The target is UbiX, a bacterial flavin prenyltransferase.

Target sequence: MNIVTAITGASGALYAQRFIQGLVAADVNVHLVISPLGRRLLADELGMDKIDLAVLAGSPRARITLYNYNDVGAKIASGSFLHDGMVIVPCSSNTLCSVAHGLGDNLISRAAGVCLKERRKLVLAHREMPLSPMDVTAYQVLTQAGAIVAPCNPGWYLNPTTISEVVDFVAGKLLDLIAVPHGLDTRWDPKNPRPPVRLFEPPIDADAPK

The site spans the target's helical residues R39, L53, A54 and V55, the strand from I64 to Y67, and the loop residues K50 to D52, G58 to R61 and D71. It offers a mix of nonpolar surface, charged side chains and backbone available for hydrogen bonding. The binder is a 64-residue minibinder.

Starting sequence: SLSDEELVSENSGVADTKLAFTDKDGNEYYRVDLPAFPEDKDIFYLVKTKDGAYSYVAASEIKR

Folding the sequences together gives this model.
Amino acid sequence: MNIVTAITGASGALYAQRFIQGLVAADVNVHLVISPLGRRLLADELGMDKIDLAVLAGSPRARITLYNYNDVGAKIASGSFLHDGMVIVPCSSNTLCSVAHGLGDNLISRAAGVCLKERRKLVLAHREMPLSPMDVTAYQVLTQAGAIVAPCNPGWYLNPTTISEVVDFVAGKLLDLIAVPHGLDTRWDPKNPRPPVRLFEPPIDADAPK
Amino acid sequence: SLSDEELVSENSGVADTKLAFTDKDGNEYYRVDLPAFPEDKDIFYLVKTKDGAYSYVAASEIKR
């Protein structure tokens, strides 16, 4: 199984790392591209000043290949390279809008454009708050073109108590969208609900009269 | 864009940036240390493929 993965300059480096680790755990061949601002994101949010594929993958033995962002002739930008889907996580507004307008001046936008014309799975995990009008227009264009816009909006209904659980919600959803099996506990089970999170409650006043 | 030497340095951490060997298909192998994985005692290489992409390989997994 071959999945193209792109990291761009939107907040959410942990979503990318966890998603990649989900692919590696499923023995997927990962084809990775990182934009210049995606490299800054990894430095700022993960402290990864130099790209460390083994740390991103969570394994020194992962089948992960890093492509040059400026190599628009790379095989993942060709319709003749068969793969099982592409995920952009996190997806910046610049990348979102570039793909929506059919731009292809870099490897990420070109590979995404190939997915659209070949009717291959394309998932864009856009992260932005608030959305611009241009983001909303791009959502319409991309969903009408057959892409899946899956914003990095973690659900809270699983009552997460750790950052890992919040991250896993988004990563697990992305894995589901590209039909990659995973063991992340990210699906609602009404028969085994997690207890409510009571984080911002006032303390009990032991000295209160009566 | 990054040069080949910059891209190898960007991926290596504390790795030796010198070319260790080139295989018969033209792939270049650079010895790397992976301090995040101390339990794995294998020798690891950062591989620059003939197509200019990068991956990791354990020495025990290199085909002869």

All structures and binding outcomes here are computational predictions, and none has been measured. Each mutant makes one substitution in the binder and is compared with the baseline, the best design up to that point.

## Mutant 1: Y56L

What does Y56L, in the binder's fourth strand, do to the starting design?

Result: It is computed to be strongly unfavorable. Y56 rests against the target's L53 and A54, and with leucine the binder has no reliably predicted position. Leucine is nonpolar but shorter and branched, so it probably cannot cover this patch as a flat ring does.

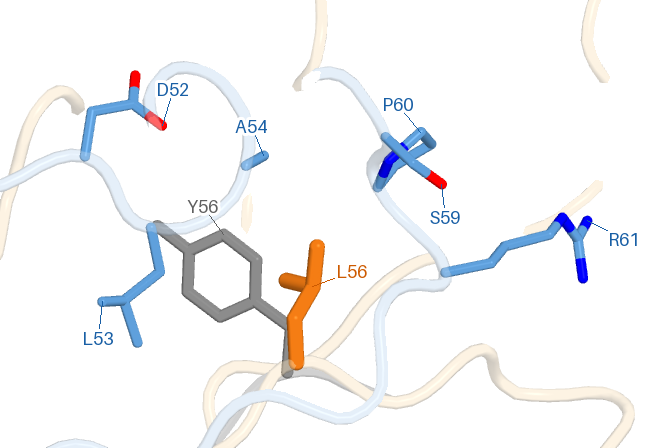
Y56L overlaid on the baseline pose, with the old side chain gray, the new one orange and target residues, including L53 and A54, blue. Here and below, any dashes link polar atoms that lie close in one sampled model; only those that persist from model to model count as bonds in the text.

## Mutant 2: E61T

How does E61T, in a loop near the binder's C-terminus, fare?

Result: The computed effect is very unfavorable. The binder's E61 forms a salt bridge with the target's R61, whereas the threonine mutant cannot be placed with confidence. A short, neutral side chain cannot pair charges with arginine, which may explain the loss.

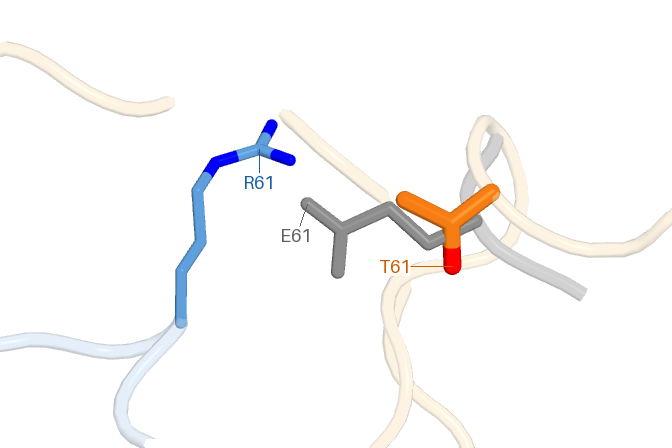
E61T superimposed on the baseline pose beside the target's R61.

## Mutant 3: E61H

What happens with E61H at the same loop position?

Result: This substitution is computed to be unfavorable. The glutamate that pairs with the target's R61 is gone, and the modelled arrangement becomes uncertain. Histidine costs less than threonine, but neither supplies the negative charge this position seems to need.

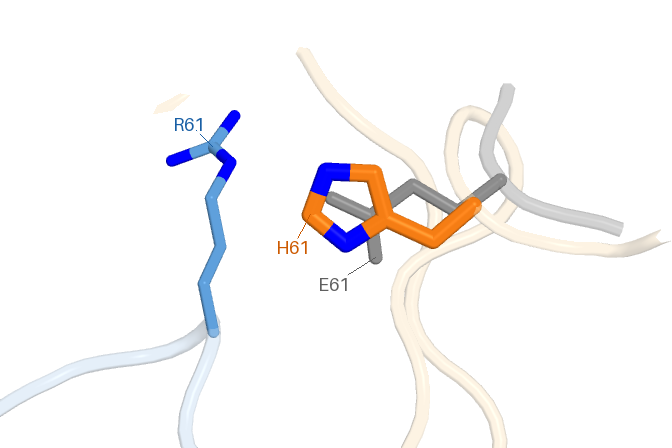
E61H with the target's R61.

## Mutant 4: Y56N

How does the fourth strand respond to Y56N?

Result: The mutant is computed to be far less favorable than the baseline. Without the ring that lies on the target's L53 and A54, no dependable complex emerges. Polar asparagine and nonpolar leucine both fare badly, suggesting that tyrosine's size and shape matter.

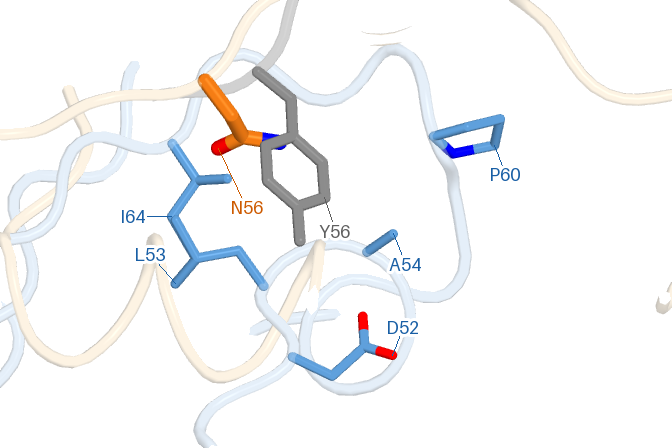
Y56N overlaid on the baseline pose near the target's L53, A54 and I64.

## Mutant 5: A53R

What is the effect of A53R, also in the fourth strand?

Result: Arginine is computed to be highly unfavorable. A53 sits against the target's Y67, while the mutant's placement is unresolved. A long, charged side chain may not fit where a methyl group does. The starting design remains the baseline.

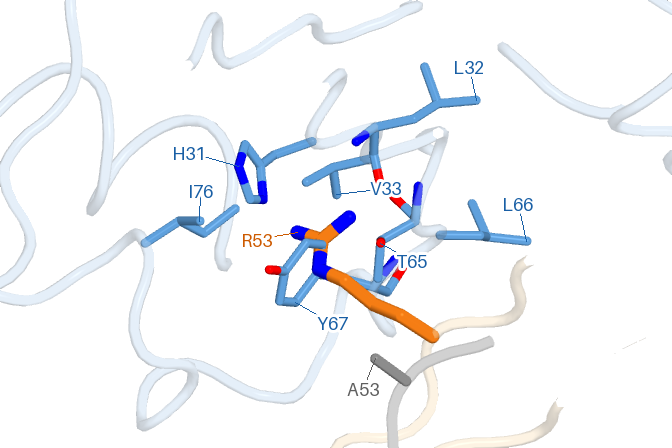
A53R superimposed on the baseline pose near the target's T65, L66 and Y67.

## Mutant 6: Y54F

What follows when Y54F removes a hydroxyl group in the fourth strand?

Result: The change is computed to be favorable, and F54 joins the baseline. Both residues make a backbone-to-backbone hydrogen bond with the target's L66. Elsewhere, the binder's N11 gains a hydrogen bond to the target's R39 and contact with L66, and the binder's G13 gains a backbone bond with the target's I51. These additions may account for the improvement, though how the missing hydroxyl brings them about is unclear.

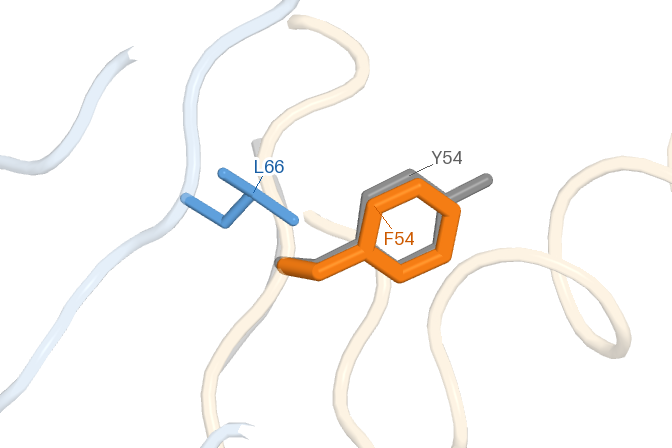
Y54F beside the target's L66.

## Mutant 7: E10R

How does E10R, a charge reversal in the binder's first helix, compare?

Result: It is computed to be strongly unfavorable. The backbone of E10 hydrogen-bonds to that of the target's I51, but with arginine no trustworthy arrangement is predicted. Repulsion from the target's nearby R39 and K50 is one possible cause.

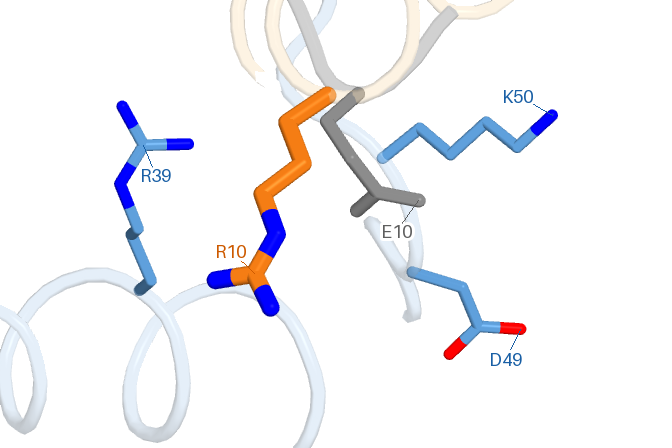
E10R with the target's R39, D49 and K50.

## Mutant 8: D42P

What does D42P do in the loop before the binder's third strand?

Result: Proline is computed to be very unfavorable here. D42 makes a salt bridge with the target's R61, and the mutant's position on the target is uncertain. Proline both removes the charge and restricts the backbone, so either effect could be responsible.

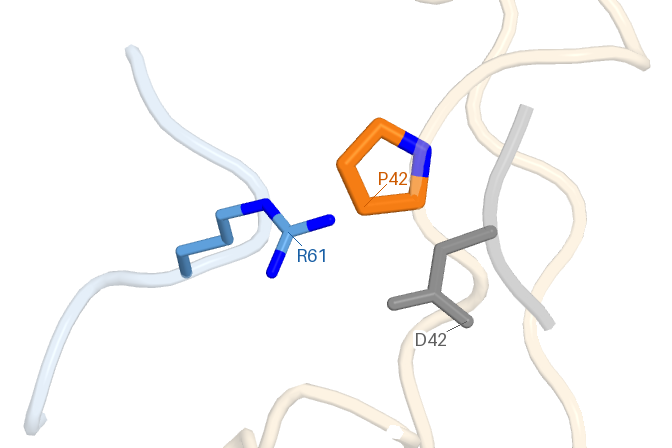
D42P overlaid on the baseline pose beside the target's R61.

## Mutant 9: E61R

What comes of E61R in the binder's C-terminal loop?

Result: The computed outcome is highly unfavorable. A positive charge replaces a salt-bridge partner of the target's R61, and the complex is no longer modelled reliably. With threonine and histidine also losing ground, the likely requirement is an acidic side chain.

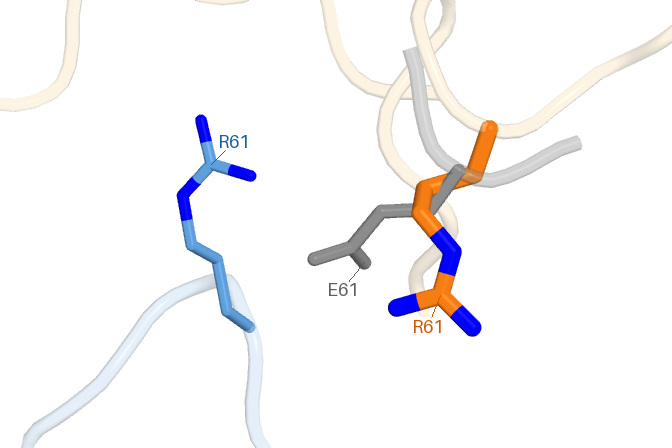
E61R superimposed on the baseline pose with the target's R61.

## Mutant 10: N11F

How does N11F, in the loop after the binder's first helix, fare?

Result: Phenylalanine is computed to be favorable and is carried forward with F54. N11 hydrogen-bonds to the target's R39 and touches L66. F11 gives up that bond and nestles against I51, L53 and L66. Nearby, the binder's S9 exchanges its hydrogen bond to the target's K50 for one involving backbone, and the binder's G13 loses its bond to the target's I51. Covering the hydrophobic cluster appears to outweigh the lost polar contacts.

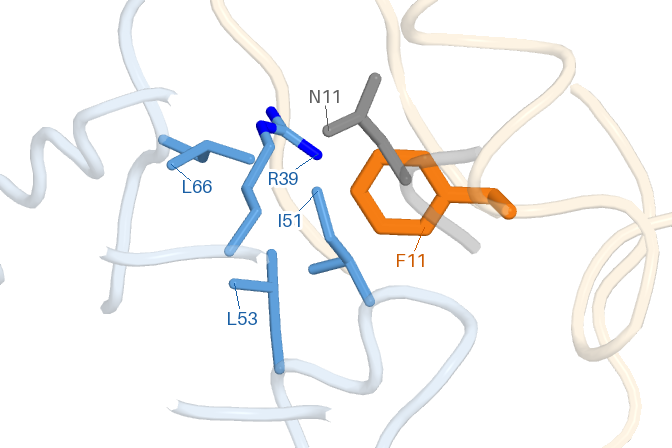
N11F among the target's R39, I51, L53 and L66.

## Mutant 11: V14N

What happens when V14N puts a polar side chain further along that loop?

Result: The change is computed to be neutral, so the baseline keeps V14. Neither residue holds a consistent contact with the target, which probably explains the indifference.

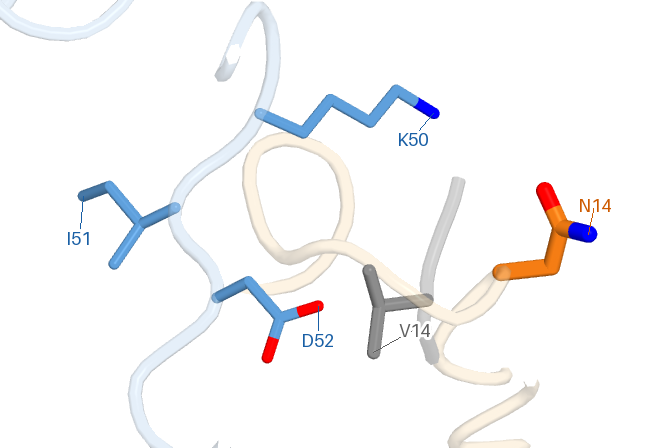
V14N with the target's K50, I51 and D52.

## Mutant 12: E10Q

What does E10Q, an amide in place of an acid, do in the first helix?

Result: It is computed to be strongly favorable, and Q10 enters the baseline. Glutamine keeps glutamate's backbone hydrogen bond with the target's I51, so the contacts do not explain the gain. The target's neighboring R39, D49 and K50 carry both kinds of charge, and a neutral side chain may suit that mixture better than either glutamate or arginine.

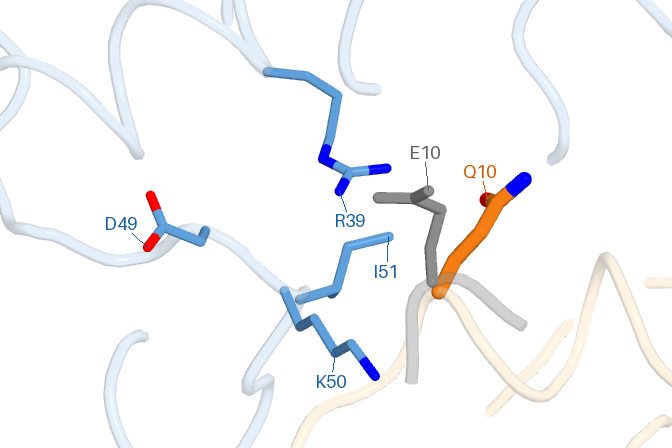
E10Q near the target's R39, D49, K50 and I51.

## Mutant 13: E28K

How does the binder respond to E28K in its second strand?

Result: The computed outcome is essentially unchanged, and E28 stays. Neither glutamate nor lysine engages the target in a lasting way, so this charge seems too remote to matter.

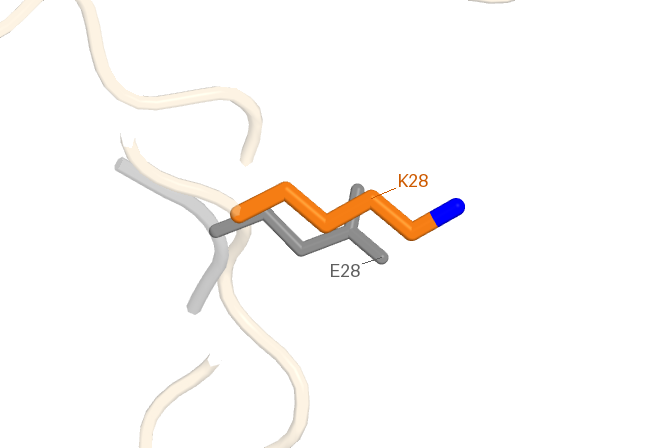
E28K, with no target residue close enough to be drawn.

## Mutant 14: F11M

What is the effect of F11M in the loop after the first helix?

Result: Methionine is computed to be very unfavorable, and F11 is retained. Both side chains touch the target's I51, L53 and L66, so the identity of the partners cannot explain the drop. A broad, rigid ring may fill this surface better than flexible methionine or small, polar asparagine.

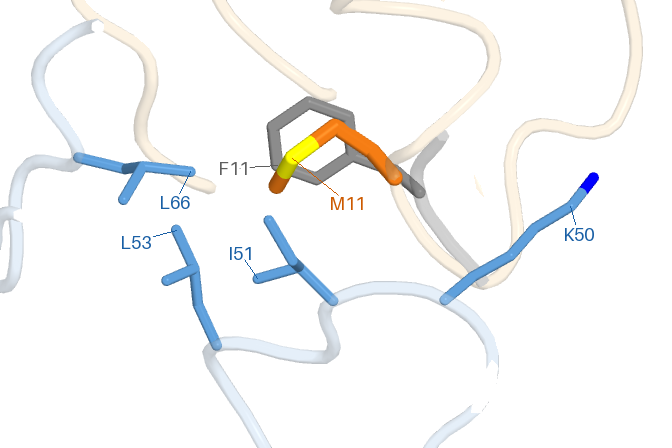
F11M among the target's K50, I51, L53 and L66.

## Mutant 15: S12H

How does S12H, at the adjacent loop position, compare?

Result: It is computed to make little difference, and the baseline keeps S12. Serine and histidine each lie against the target's K50 and D52 and share a backbone hydrogen bond with I51. The position may work mainly through its backbone.

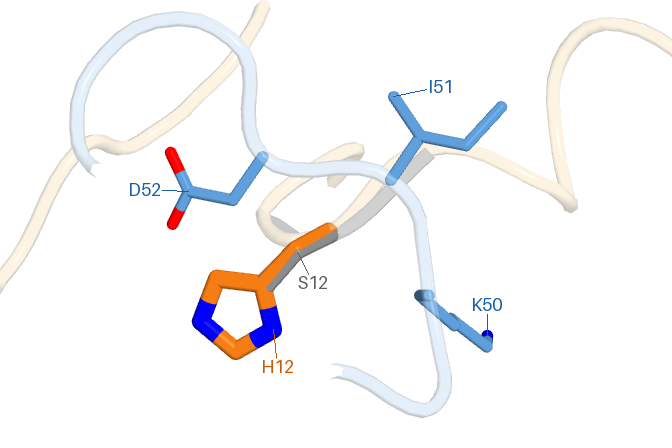
S12H beside the target's K50, I51 and D52.

## What the predictions favor

The best design carries E10Q, N11F and Y54F. It is computed to be far more favorable than the start, and its interface is predicted with confidence.

Final sequence: SLSDEELVSQFSGVADTKLAFTDKDGNEYYRVDLPAFPEDKDIFYLVKTKDGAFSYVAASEIKR

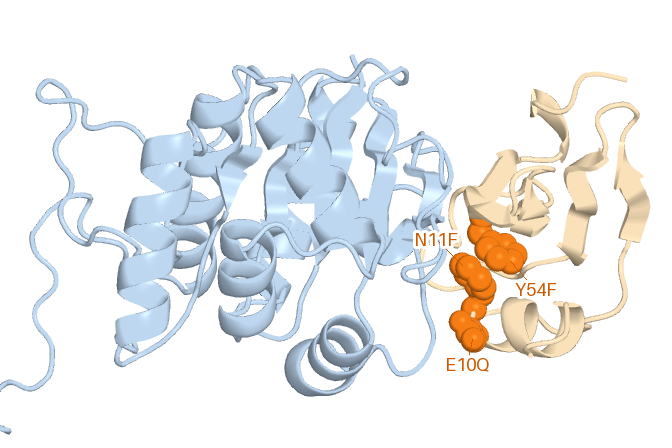
The whole final complex, with the target pale blue, the binder pale orange and the substituted side chains Q10, F11 and F54 as orange spheres.

The predictions favor aromatic rings on the target's hydrophobic surface: the binder's F11 against I51, L53 and L66, and its Y56 against L53 and A54. Every nonaromatic alternative tried at these positions does worse. The binder's L34, F37 and F44 also gather around the target's P60, although no mutant tests them.

Around the target's R61, the predictions favor acidic side chains. The binder's D40, D42 and E61 all form salt bridges with it. D40 is untested, but proline at 42 and threonine, histidine or arginine at 61 are all computed to be unfavorable.

Backbone hydrogen bonds join binder positions 10 and 12 to the target's I51, and position 54 to its L66. Side chains can still matter there: glutamine is preferred at 10 and phenylalanine at 54, while 12 accepts serine or histidine. Arginine is best avoided at 10 and at 53, where a small alanine meets the target's Y67. The substitutions at binder positions 14 and 28, which lack stable target contacts, bring no predicted benefit.